# Mutating a minibinder against a Streptomyces TIGR03086 family protein

Target, a TIGR03086 family protein from Streptomyces: MNSGELLERSLAYALGSVAEVGPAGLGRDTPCAEWDLGELLDHLDDSLEALYEGLTGGRIELFPRADRACGFRTRACAVLGAWAAGPPPSTLVGERPLDVRVMGAVGAVEIAVHGWDVAQACGRPRPIPVALAAELLSVARCVVAEEDRGVRFAAPVVVPPRARADVRLLGFLGRRDSFPR

Starting minibinder, 73 residues: DDDDDDDDEIIELLKEILKELERNGGELSEESIDLLFEIAFKPTENKEILKLKQELFRKYSDFTPFFERIFKQ

Modelled complex:
Amino acid sequence: MNSGELLERSLAYALGSVAEVGPAGLGRDTPCAEWDLGELLDHLDDSLEALYEGLTGGRIELFPRADRACGFRTRACAVLGAWAAGPPPSTLVGERPLDVRVMGAVGAVEIAVHGWDVAQACGRPRPIPVALAAELLSVARCVVAEEDRGVRFAAPVVVPPRARADVRLLGFLGRRDSFPR
Amino acid sequence: DDDDDDDDEIIELLKEILKELERNGGELSEESIDLLFEIAFKPTENKEILKLKQELFRKYSDFTPFFERIFKQ
Repeated sequence: MNSGELLERSLAYALGSVAEVGPAGLGRDTPCAEWDLGELLDHLDDSLEALYEGLTGGRIELFPRADRACGFRTRACAVLGAWAAGPPPSTLVGERPLDVRVMGAVGAVEIAVHGWDVAQACGRPRPIPVALAAELLSVARCVVAEEDRGVRFAAPVVVPPRARADVRLLGFLGRRDSFPR
Repeated sequence: DDDDDDDDEIIELLKEILKELERNGGELSEESIDLLFEIAFKPTENKEILKLKQELFRKYSDFTPFFERIFKQ
């Protein structure tokens, strides 16, 4: 798979998770200890905005939006449309250059894992598709270094070596296959 | 063994890309970029390949500011 396909499949997976969210559920706990479901969705929406800025505006701003918009489907469509339009191979984050294929691959990991977090918070677990998760784990292993643990990522959770790729991806990123509701 | 032979070839390819990257001040030919991404997405358990992939990816593009925008803790 290439970065565009990873991003597309991650967005498709996450759309399925977000579709189950109702207004009454926004206060639910999530696997992300610092966020309830509404806050997680705001963060995920901002991640899509960052991707859109990079694909269309030549620059990703350093600071996120400060609202709680539930616009995931609209932003997902906009991101996919911008990618299909053939973006430049490079963009900026602030003033630093970033390769768009790296951006798409990293973004795909973020989107799929938070899509899983949303499904867990809704009480309707949705495994990340195994083929997608295997490729996302390969990306995650390229970009997550030991110095990121305790800063941006929790310590990895030990999983059986023959576990499904979705379980291995979540464990690598410090998430247990299941979490208390 | 077949996996060892394939891994040795991948290691040599990644080392050549790394040399090109270092020689050219962080730039790669289109052929080397295509190969880097093709190899990056292939699953592996080989520790040397994982180390080389991580080194190349981080040297090829500075994605840390993007991490900070999308991984806010």

The site was mostly helical, with hydrophobic target residues such as V102, V106 and V143 bordered by charged ones, including R96, R101 and R141. The binder covered it with helices 2, 3 and 4 and the adjoining loops. Every structure and outcome here was computed, not measured.

## F to R at position 67

The model classed F to R at position 67 as affinity-reducing relative to the starting design. In binder helix 4, F67 had rested against target V106, V143 and R152. Arginine formed salt bridges with target E147 and D148 and hydrogen-bonded to the V143 backbone, but sat near the positive R152. Lost ring packing and charge repulsion probably outweighed the new bonds.

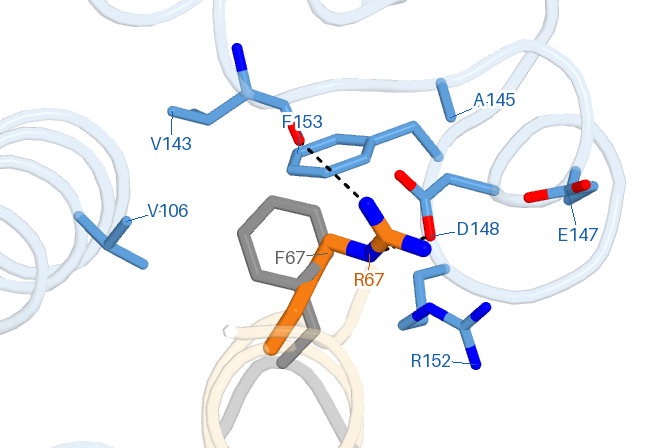
F to R at position 67, with the old side chain gray, the new one orange, and target residues including V143, E147, D148 and R152 blue. These views use one predicted model apiece and draw its polar contacts as dashes; only those that persist from model to model count as bonds in the text.

## F to Y at position 57

The predicted effect of F to Y at position 57 was unfavorable for binding. Both rings reached from helix 3 to target V102 and C142, so the contacts did not explain the drop. The added hydroxyl may have been costly to bury on this nonpolar patch.

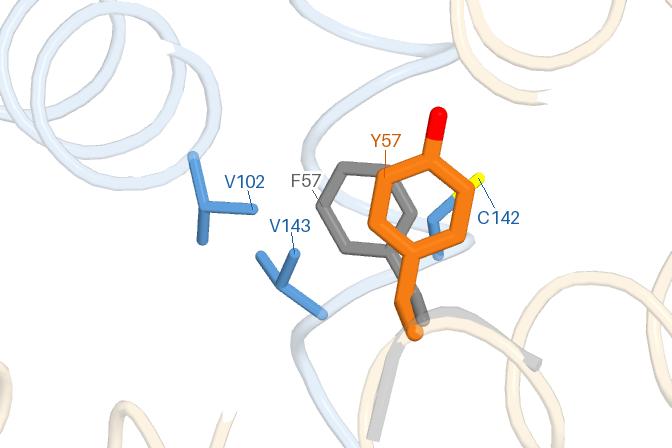
F to Y at position 57, beside target V102, C142 and V143.

## T to E at position 44

The binder bearing T to E at position 44 was predicted to perform about like the current lead, still the starting design, and was not kept. This loop residue hydrogen-bonded to target R141 through its backbone in both cases, which may be why the side chain mattered little.

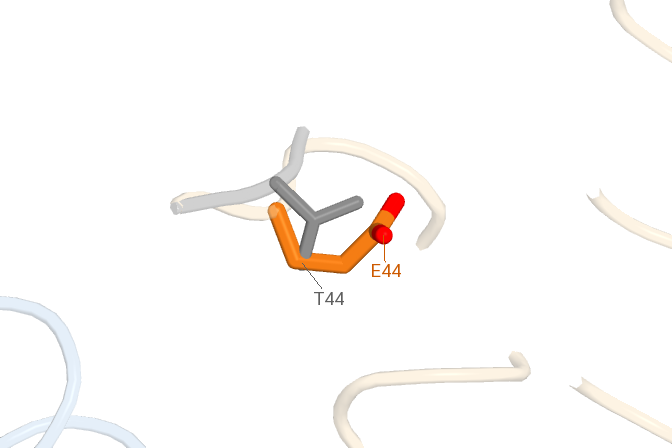
T to E at position 44, with no target residue near enough to draw.

## F to L at position 37

As a result of F to L at position 37, predicted affinity was lost. The helix 2 phenylalanine had spanned target R101 and V102, whereas leucine reached only R101. The smaller side chain presumably covered this surface less well.

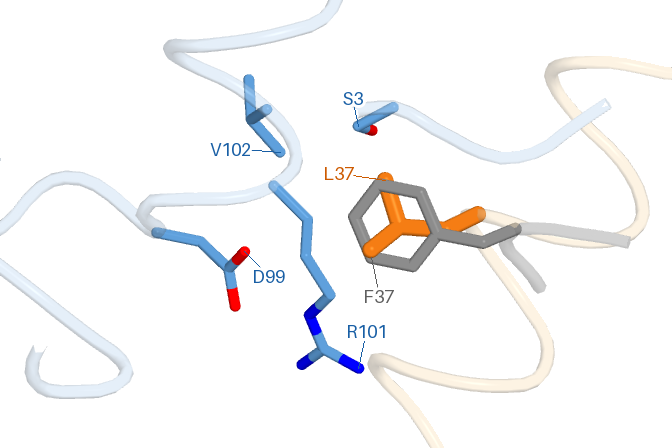
F to L at position 37, near target D99, R101 and V102.

## D to S at position 62

D to S at position 62 made for a better predicted binder, which became the current lead. Near the start of helix 4, aspartate had formed a salt bridge with target R96. Serine instead nestled against target V93, R96 and L98 and hydrogen-bonded to the P97 backbone.

Target R96 found new partners in binder E27 and the G25 backbone, and binder I33 met target D99, although binder F41 lost target N2, S3 and L6. A small, neutral side chain seemingly fitted this strand more closely while E27 took over the charge pairing.

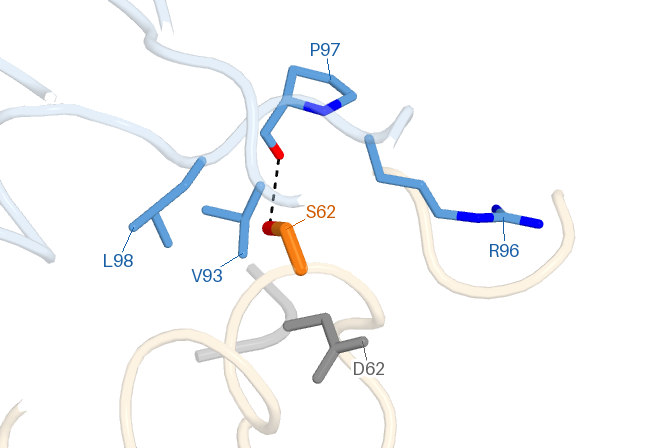
D to S at position 62, with target V93, R96, P97 and L98.

## F to P at position 71

F to P at position 71 was classed as strongly affinity-reducing in the prediction. From the binder's C-terminal loop, F71 had lain among target V109, E110, V144, F153 and L173. Proline touched only target H43, and the recently gained contacts of binder G25, E27 and I33 disappeared. Removing the ring while constraining the backbone probably disturbed the wider binding pose.

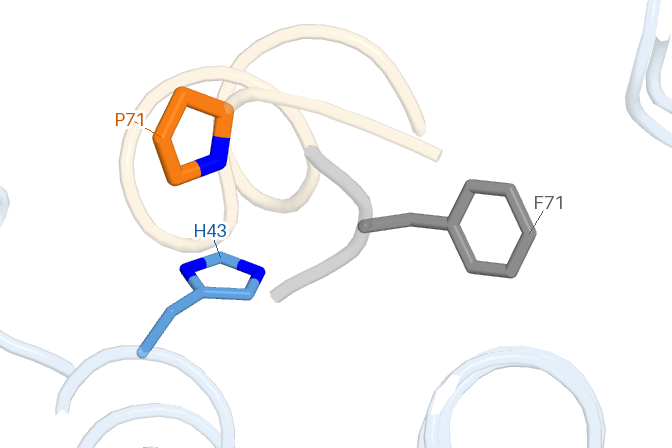
F to P at position 71, near target H43, with the old binder overlaid on the new pose.

## Q to F at position 73

The computed effect of Q to F at position 73 was unfavorable. The binder's terminal glutamine had hydrogen-bonded to target R175. Phenylalanine spread across a patch including target V109, V113, F153 and L173, yet binder F67 lost target V106, and the binder's K72 backbone lost its bond to target E110. Accommodating the ring may have cost more than its packing returned.

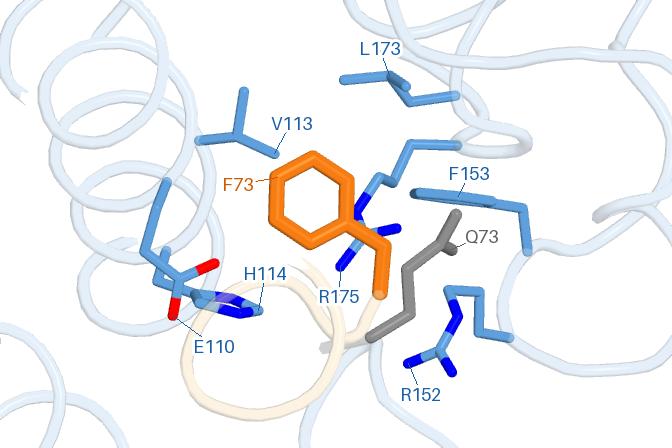
Q to F at position 73, among target V113, F153, L173 and R175.

## K to S at position 72

The design bearing K to S at position 72 roughly matched the current lead in the model, so lysine stayed. It had leaned on target W35 and H43, with backbone hydrogen bonds to target E110 and H114. Serine replaced these with a hydrogen bond to H43. Neighboring contacts shifted both ways, perhaps balancing out.

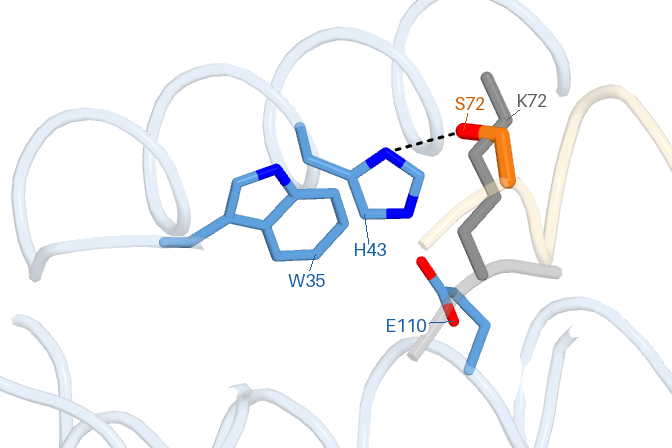
K to S at position 72, beside target W35, H43 and E110.

## F to L at position 71

With F to L at position 71, modelled affinity fell. Leucine kept target E110 and F153 and picked up V106, but no longer reached V109, V144 or L173. Together with the proline result, this suggested that the site preferred a broad aromatic ring.

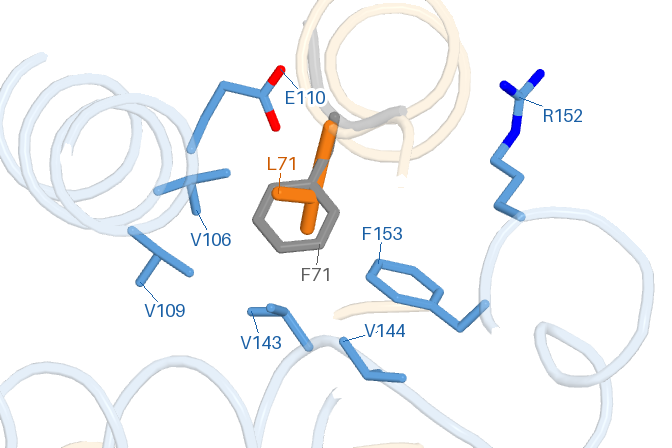
F to L at position 71, among target V106, V109, E110, V144 and F153.

## I to M at position 33

I to M at position 33 gave a better binder in the prediction and joined S62 in the current lead. Both side chains lay against target D99 from helix 2, and binder I70 lost a backbone hydrogen bond to target H43, so the contacts offered no clear explanation. Flexible, unbranched methionine may simply have fitted more easily.

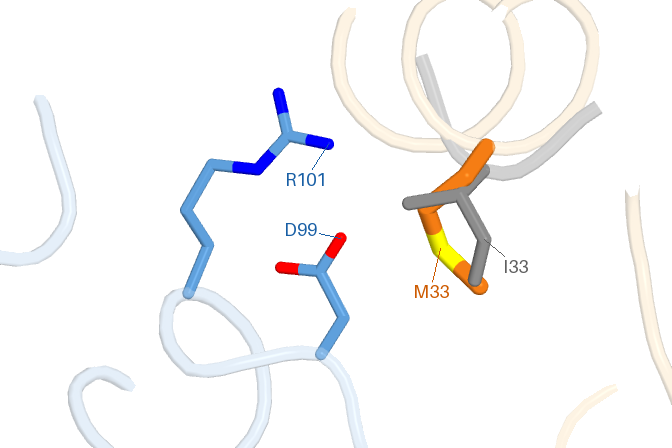
I to M at position 33, next to target D99 and R101.

## Q to L at position 73

The model classed Q to L at position 73 as roughly affinity-neutral, and it was not carried forward. In this lead, glutamine hydrogen-bonded to target E110 and R175 while touching V113 and F153. Leucine extended the packing to target H114 and L173 and held R175 through its backbone. The extra packing plausibly offset the lost polar bonding.

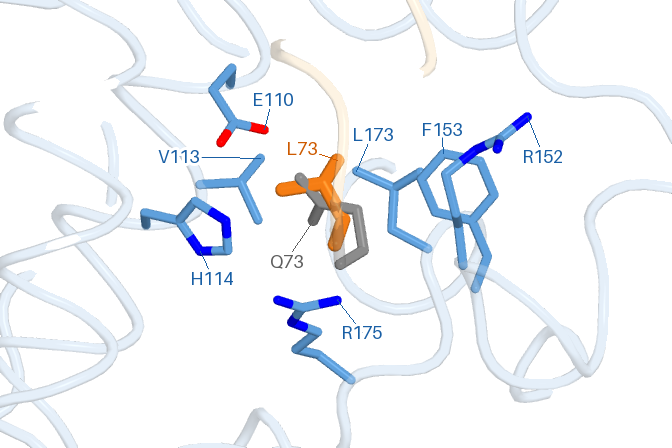
Q to L at position 73, with target E110, V113, F153 and R175.

## F to L at position 57

F to L at position 57 had an unfavorable predicted effect on binding. Phenylalanine had bridged target V102, C142 and V143, while leucine retained only C142. Since tyrosine had also fared worse, this position appeared to want both a ring's reach and a nonpolar tip.

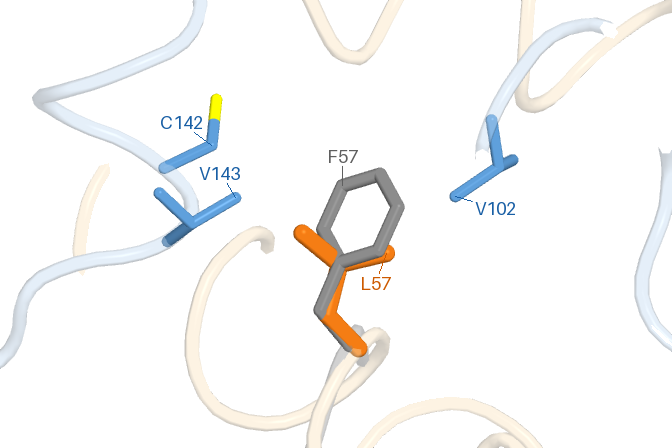
F to L at position 57, facing target V102, C142 and V143.

## P to K at position 65

The binder bearing P to K at position 65 outperformed the current lead in the model and replaced it. Proline in helix 4 had touched target V93, whereas lysine lay against target L62 without forming a salt bridge. Elsewhere, binder F63 gained target L98 and binder F37 lost target V102, among other shifts. The benefit could have come from lysine's long aliphatic stem or from releasing proline's backbone constraint.

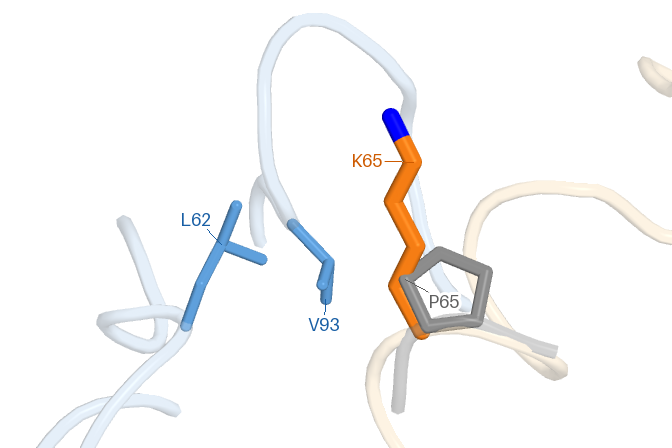
P to K at position 65, with target L62 and V93.

## Q to L at position 73, with K65 present

As a result of Q to L at position 73 in this background, predicted affinity dropped. Glutamine here touched only target F153, and leucine added V113, L173 and R175. However, binder S62 lost target V93, binder F67 lost target V106, and binder F41 lost target M1. The same mutation had been neutral with P65, suggesting that its effect depended on how helix 4 sat.

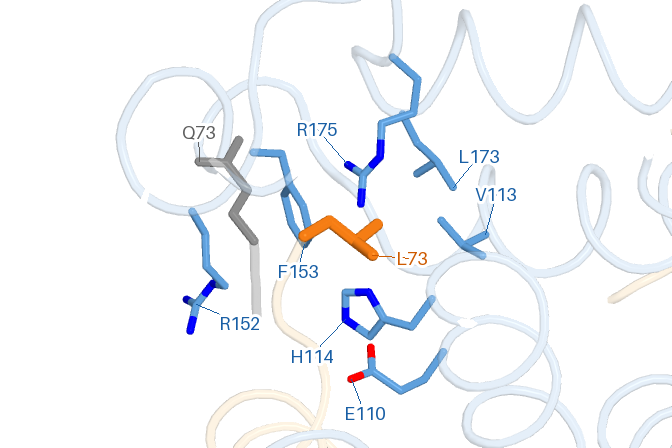
Q to L at position 73, near target V113, F153, L173 and R175.

## F to P at position 71, with M33 and K65 present

F to P at position 71 was again predicted to be affinity-reducing. The ring's contacts with target V106, V109, E110 and F153, along with a backbone hydrogen bond to target R152, gave way to contact with target H43 alone. As before, proline apparently could not fill the ring's place.

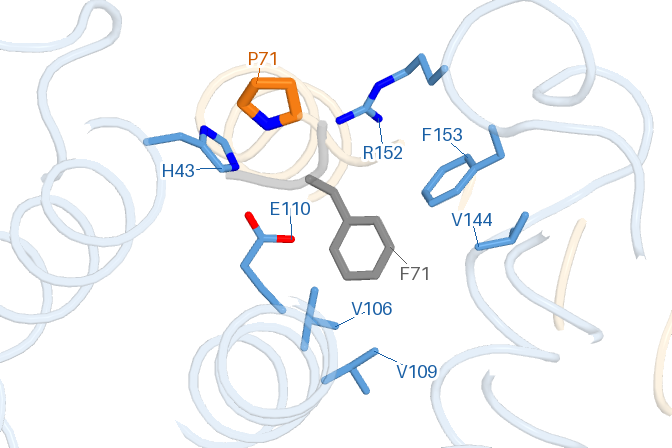
F to P at position 71, with target H43, V106, V109, E110 and F153.

## The resulting design

The best design overall: DDDDDDDDEIIELLKEILKELERNGGELSEESMDLLFEIAFKPTENKEILKLKQELFRKYSSFTKFFERIFKQ

It carried D to S at position 62, I to M at position 33 and P to K at position 65. It was predicted to be a far better binder than the start, with a confidently modelled interface.

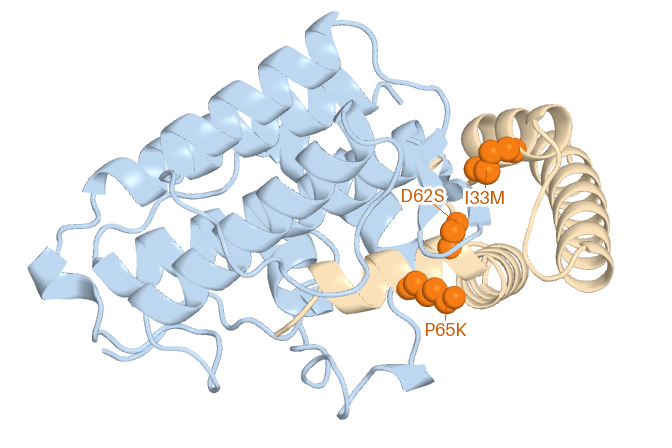
The final complex, with the target pale blue, the binder pale orange and the mutated side chains as orange spheres.

## What this target wants from a binder

The predictions favored phenylalanine at binder positions 37, 57, 67 and 71, against target R101 and the hydrophobic surface around V102, V106, C142, V143 and F153. Binder F41, F63 and F66 added packing, and binder D34, E45, R58 and R69 supplied salt bridges, though none of these was mutated.

Around that core, the model preferred a small, neutral hydrogen-bonding residue at 62, methionine at 33 and lysine over proline at 65. Positions 44 and 72 tolerated the substitutions tried.

The predictions argued against leucine at 37, 57 or 71, tyrosine at 57, arginine at 67 and especially proline at 71. Hydrophobic replacements for binder Q73 were neutral at best, so extra contacts alone were a poor guide to predicted affinity.